Substitutions in a minibinder against an AbiEi antitoxin C-terminal domain-containing protein

Target sequence: MYILNAQDRKVNLDRYALANMLYAPSYVSLEAALNFYGLIPERVTDVTSVSTRKTMQFKNDLGNFTYQHIHPKAFRGFKKAGEGADSFFLAEPEKAVVDFLYLNLHRFDGNTQQILEESYRFQNIEDLSAKRLLELAKLFETKKLMRVVRDLARWIKEAQSLPAGRE

Starting binder, 79 residues: MKKYKVHIIDEEDEEYDGIAEVDPNLDDPAESEAKVYYKSKKKNLEKEGLLVPNLADPNTAFLVLPDGEILKIILLKEL

Predicted starting complex, target first:
Amino acid sequence: MYILNAQDRKVNLDRYALANMLYAPSYVSLEAALNFYGLIPERVTDVTSVSTRKTMQFKNDLGNFTYQHIHPKAFRGFKKAGEGADSFFLAEPEKAVVDFLYLNLHRFDGNTQQILEESYRFQNIEDLSAKRLLELAKLFETKKLMRVVRDLARWIKEAQSLPAGRE
Amino acid sequence: MKKYKVHIIDEEDEEYDGIAEVDPNLDDPAESEAKVYYKSKKKNLEKEGLLVPNLADPNTAFLVLPDGEILKIILLKEL
């Protein structure tokens, strides 16, 4: 598992709090949250969020902040993180994945595991709850998303069945 | 349910006073549903949606309606 050190986490927390204040309601999700949880290895320069408001982007001295629209019914699966002035809303690990899949659904016309593993370099997926992924995916009421998430759930269950020491 | 007297601002910047009923379990912002009741142009309105706190101002929140409309909710007092 790839885990950010304490100094990197503090810098990200300050930027995440700003992201939530710049355009509310919103929560950090997508690539920024995926990297925060160690589900993808690439750091992103953007703080990526979702919102029920229209798609938007801000650029300032602290970085580039993007907001992608999702339907209010799907505006769930996030939590408060940080403390005091550094508080922000952050997707659960499973919701960061589902939001990402939904907003990139056009890229998933083939083998889901192969695309996620090879094109997007997803890792540590055995730490995700297959049940939670399916629950969250239902919020989007989208048949293709459900198919992609079921493929991912199968990969997760297979990964959880592997012998100890293959992580 | 807890009841609050609230001030409501819609997306057209029209303002109303009304009542909000909030589930007392507000520890999970993704599950914080609320109903607001107010009067607009002689009509009694009832709106229900997700109540998302404004982390920059603890006395305000956003009521996100299923159709995507957002109401800014300002806490006046608990009833």

The site on this bacterial target combines a hydrophobic surface (M21, A24, P25, P72, F75, F78, F88, F89) with basic residues (R53, R76, K80). The starting binder meets it with strand residues L50, V52, P53, F62, V64 and I70 and loop residues P29, L55 and A56, while its E33 forms a salt bridge with target R76. All structures and effects on binding here come from computer prediction, not laboratory measurement. Each mutant is built on, and compared with, the best design so far, called the incumbent.

1. With A30P, the starting design is predicted to be far outperformed as a binder. The loop alanine only grazes target R76, G77 and F78, whereas proline rests against F78, K79 and F89. Binder E31 also gains contact with F78, while P29 leaves F78 and F89. Proline probably both stiffens the loop and offers a ring suited to aromatic partners. This mutant becomes the incumbent.

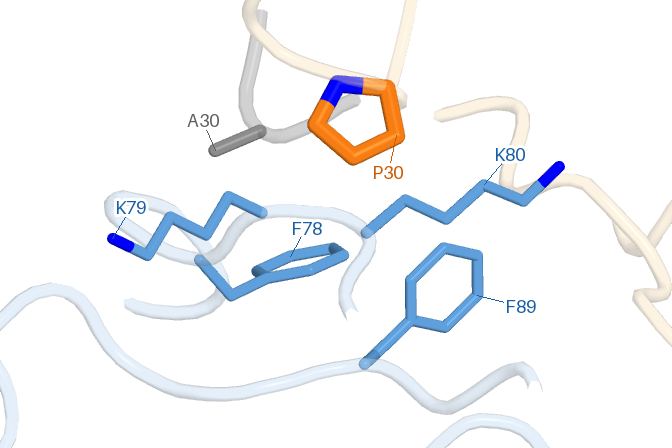
A30P near target F78, K79, K80 and F89, with the old binder overlaid on the new pose, the old side chain gray, the new one orange and target residues blue. Only one of the repeated predictions is pictured each time, with dashes for its possible hydrogen bonds; the text goes by what most predictions agree on, which may be fewer bonds.

2. For this binder, L55Y is predicted to hinder binding severely. The loop leucine nestles among target K80, S87, F88 and F89, and with tyrosine the binder cannot be placed reliably. The longer, rigid side chain may not fit. L55 stays.

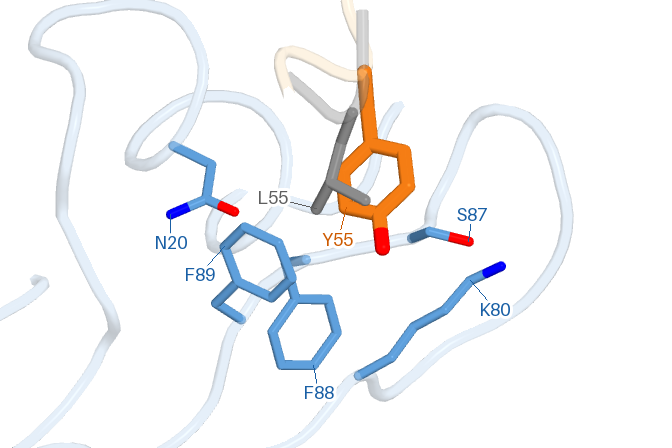
L55Y with target N20, K80, S87, F88 and F89.

3. Relative to the incumbent, P30Y makes the modelled interaction much weaker. Tyrosine keeps target F89 but trades F78 and K79 for K80, which binder L55 no longer touches. Binder E31 gains a hydrogen bond to the target G77 backbone, but binder D28 comes close to the like-charged target E92. A bulkier residue without proline's constraint seems to unsettle the loop. P30 stays.

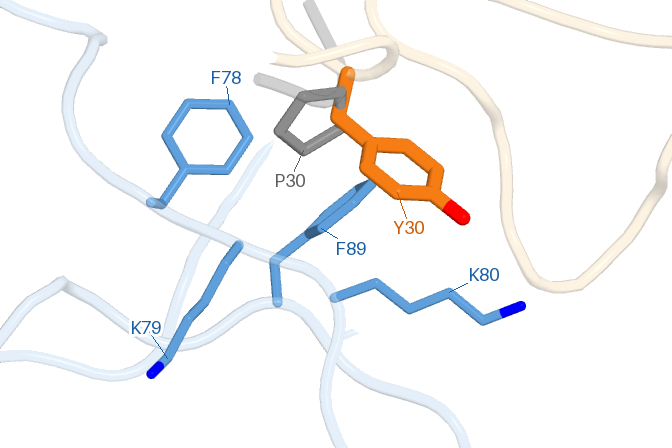
P30Y with target F78, K79, K80 and F89.

4. The Y38N/V52M mutant is expected to bind far less tightly than the incumbent, and yields no dependable complex. Binder V52 lies on a strand against target P25, F75 and F78, where methionine may be too long. Y38, on another strand, has no steady target contact but could support the fold. The two effects cannot be separated, and both substitutions are dropped.

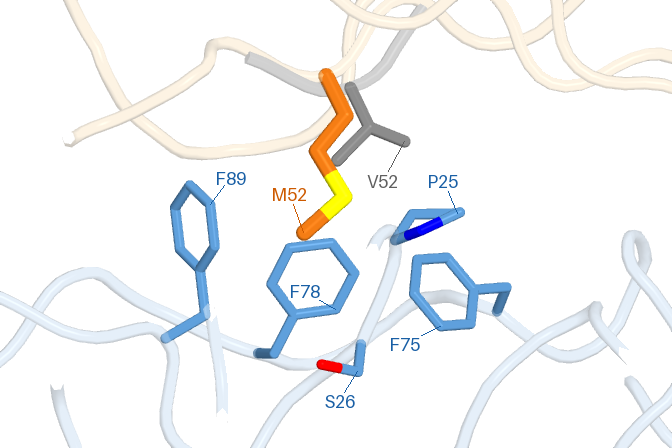
V52M with target P25, S26, F75, F78 and F89.

5. P66R appears strongly detrimental to predicted binding. The loop proline just brushes target H71 and P72, while arginine brings positive charge near target R76, and the binder shifts. Binder L50 moves from F75 to F78, P30 loses F89, and E31 loses F78. Charge repulsion and a looser loop are both plausible causes. P66 stays.

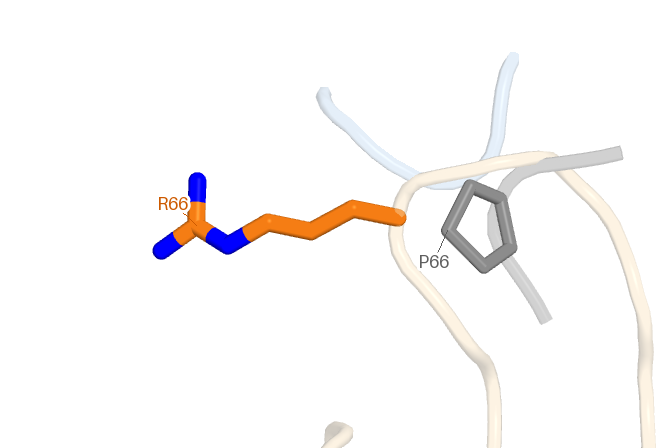
P66R, with no target residue close enough to be drawn.

6. If G68L goes in, the incumbent is predicted to remain much the better binder. This strand glycine makes only glancing contact with target P72, and the leucine mutant has no well-defined binding position. There may be too little room for leucine, or the backbone may need glycine's flexibility. G68 stays.

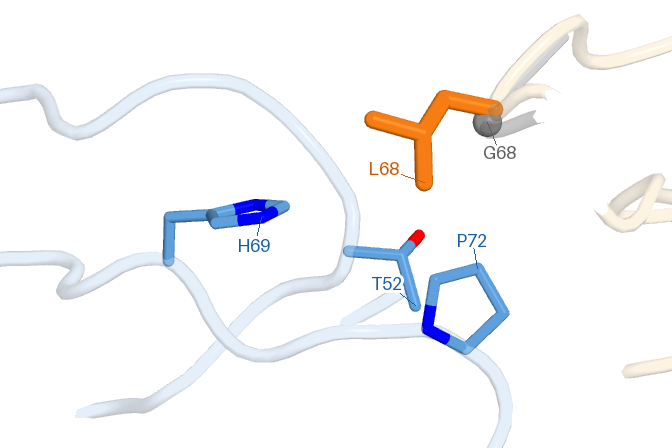
G68L with target T52, H69 and P72.

7. L50Q/V64D greatly hinders binding in the prediction, leaving the binder's placement uncertain. In the incumbent, L50 contacts target F75 and R76, and V64 contacts T52 and P72. Both strand positions turn polar. Burying aspartate's charge against P72 could be costly, though neither substitution is tested alone. Neither is kept.

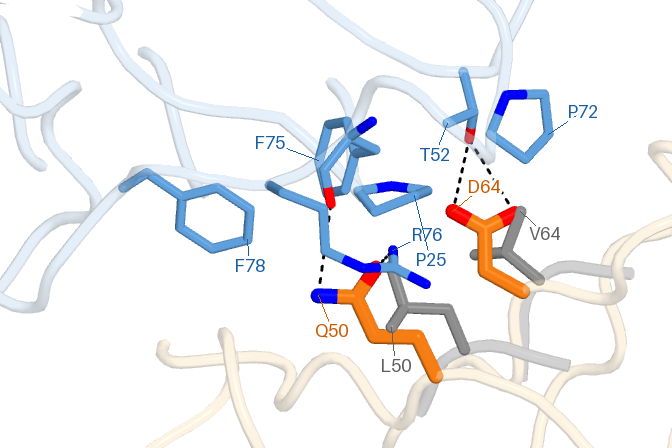
L50Q/V64D with target P25, T52, P72, F75, R76 and F78.

8. Compared with the incumbent, P30V makes the computed interaction much weaker. Valine still reaches target F78 and F89, but loses K79, and binder E31 loses F78. These modest changes hardly explain so large a drop. With alanine, tyrosine and valine all well behind, proline's backbone constraint probably matters more than hydrophobicity alone. P30 stays.

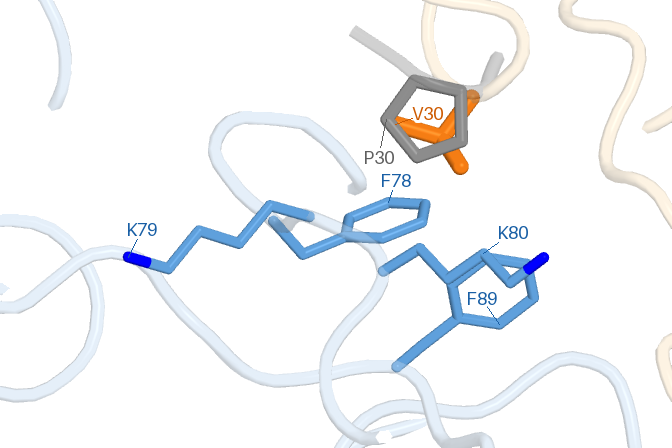
P30V with target F78, K79, K80 and F89.

9. The L55N complex is predicted to be far less tight than the incumbent's, and no trustworthy arrangement emerges. Asparagine is near leucine in size but polar, a poor partner for target F88 and F89. Together with the tyrosine result, this suggests that the spot needs both nonpolar character and the right shape. L55 stays.

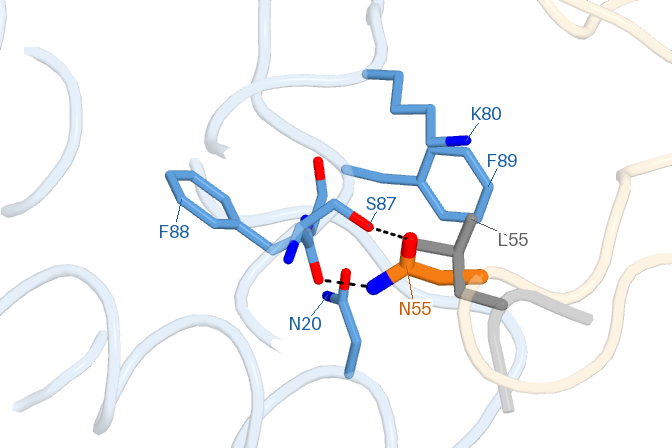
L55N with target N20, K80, S87, F88 and F89.

10. L50W/L55P appears highly detrimental to modelled binding, with no reliable docking. Tryptophan adds bulk where binder L50 meets target F75 and R76. Proline shortens the side chain that reaches K80, S87, F88 and F89, and constrains its loop. The earlier results at position 55 make L55P a suspect, but L50W may contribute. Both are dropped.

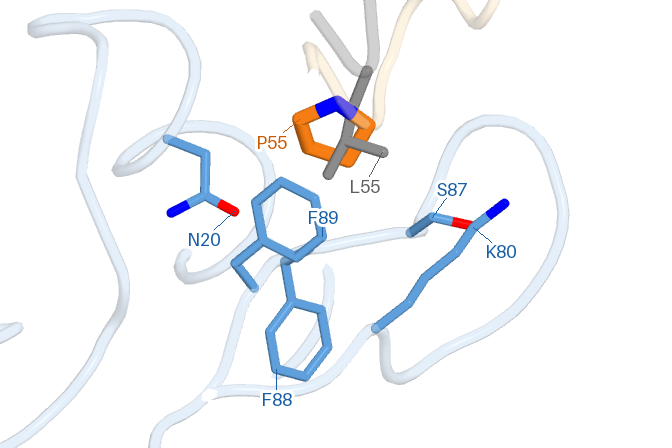
L55P with target N20, K80, S87, F88 and F89.

11. With E31P/L50D, the incumbent is predicted to be outperformed. Binder position 50 exchanges leucine's contacts with target F75 and R76 for a salt bridge to R76, and binder E33 loses its own bridge to that arginine. In the loop, P31 keeps the R76 contact that glutamate made but gives up F78, and P30 loses K79. A better-placed charge pair and a stiffer loop could each help, and neither can be credited alone. This mutant becomes the incumbent.

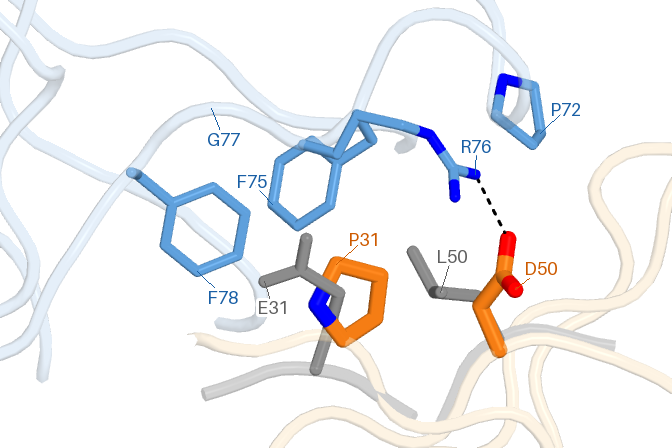
E31P/L50D with target P72, F75, R76, G77 and F78.

12. For this binder, P53L/F62W is predicted to be roughly binding-neutral. On the binder's strands, L53 only skims target F89, which proline sat against, while W62 keeps phenylalanine's contacts with A24 and P25. Binder P30 regains K79. Both substitutions may be tolerated, or their effects may cancel. The incumbent stands.

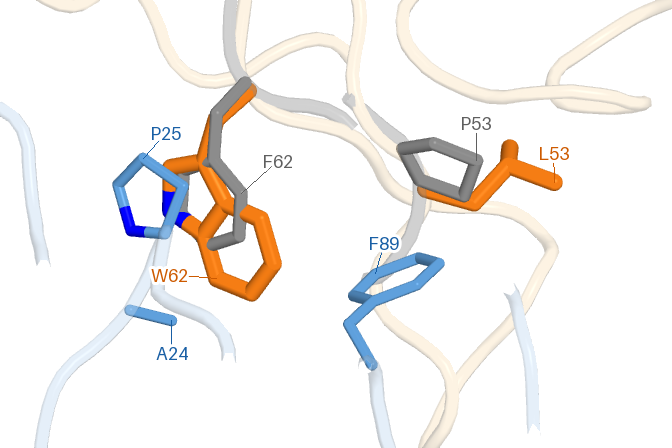
P53L/F62W with target A24, P25 and F89.

13. Relative to the incumbent, P31F/P53V makes the predicted interaction much weaker, and the binder finds no convincing position. The substitutions remove the prolines that touch target R76 and F89, respectively. Since position 53 accepts leucine in the previous mutant, phenylalanine's bulk at 31 may be the larger problem, though valine is not cleared. Both prolines stay.

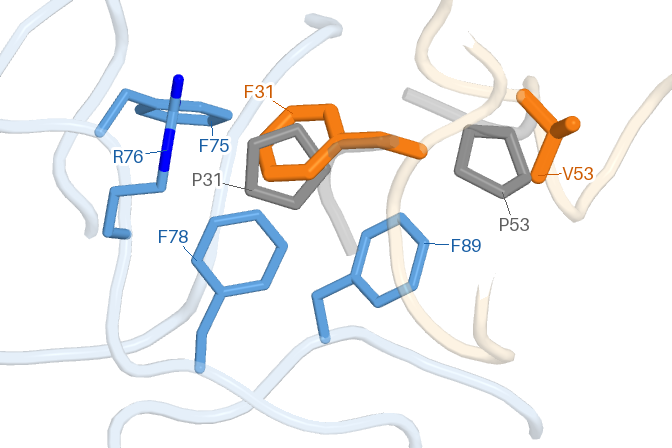
P31F/P53V with target F75, R76, F78 and F89.

14. The I70Y mutant is expected to bind less tightly than the incumbent. The strand isoleucine contacts target P25 and R53, but tyrosine retains only R53. A branched aliphatic side chain seems to fit against P25 better than a flat ring does. I70 stays.

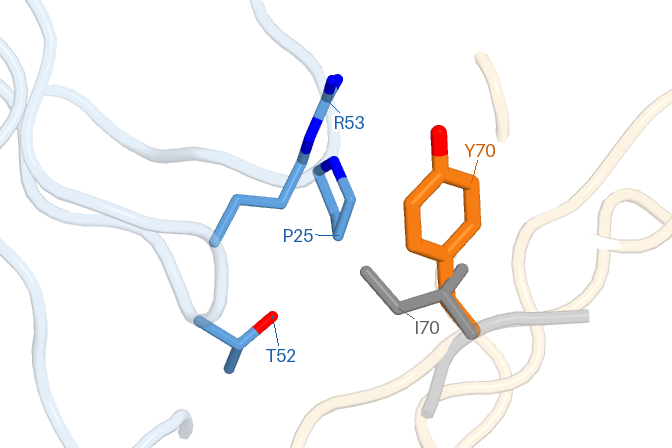
I70Y with target P25, T52 and R53.

15. D50N/G68A appears detrimental to predicted binding. At binder position 50, the salt bridge to target R76 becomes a hydrogen bond, while A68 makes fuller contact with target P72 than glycine does. Losing the charge is a plausible cause, but leucine also fares poorly at 68, so any side chain there may carry a cost. Neither substitution is kept.

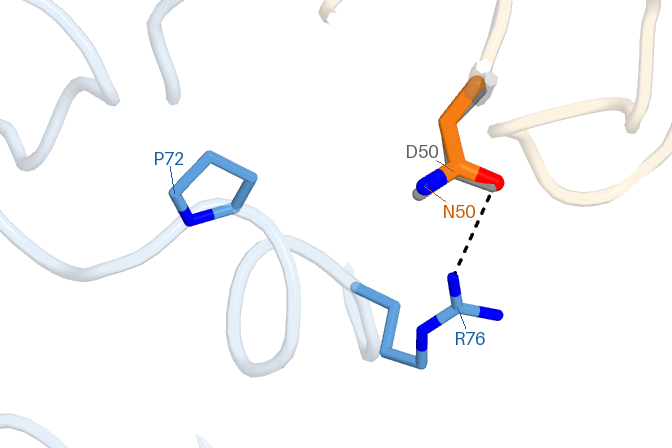
D50N with target P72 and R76.

The best design overall is mutant 11, carrying A30P/E31P/L50D. It has a confidently modelled interface and is predicted to bind far better than the starting design.

Final sequence: MKKYKVHIIDEEDEEYDGIAEVDPNLDDPPPSEAKVYYKSKKKNLEKEGDLVPNLADPNTAFLVLPDGEILKIILLKEL

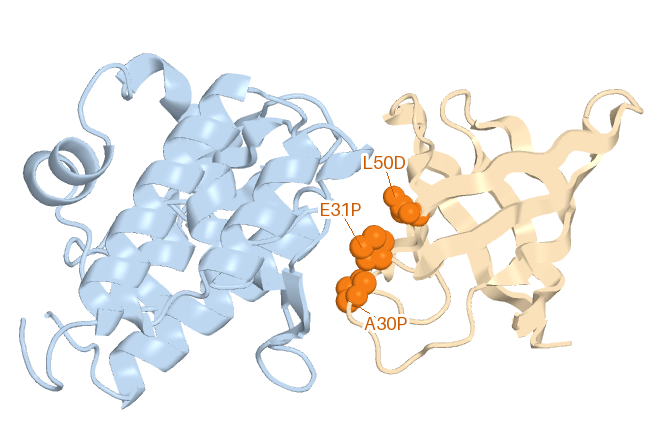
The final complex, with the target pale blue, the binder pale orange and side chains that differ from the start as orange spheres.

For this target, the predictions favor compact nonpolar side chains over the hydrophobic surface and an acidic partner for R76. The best-supported binder choices are proline at 30 against target F78 and F89, leucine at 55 among K80, S87, F88 and F89, and isoleucine at 70 against P25 and R53. Binder D50 and P31 are favored as a pair at target R76.

The rest of the interface is less directly tested: binder V52 meets target P25, F75 and F89, V64 meets T52 and P72, and A56 meets M21. Binder P53, against F89, and F62, against A24 and P25, show some latitude when changed together.

The predictions disfavor tyrosine or valine at binder position 30, tyrosine or asparagine at 55, and tyrosine at 70. They also argue against arginine at 66, near target R76, and against bulk at 68, where glycine remains the safest choice.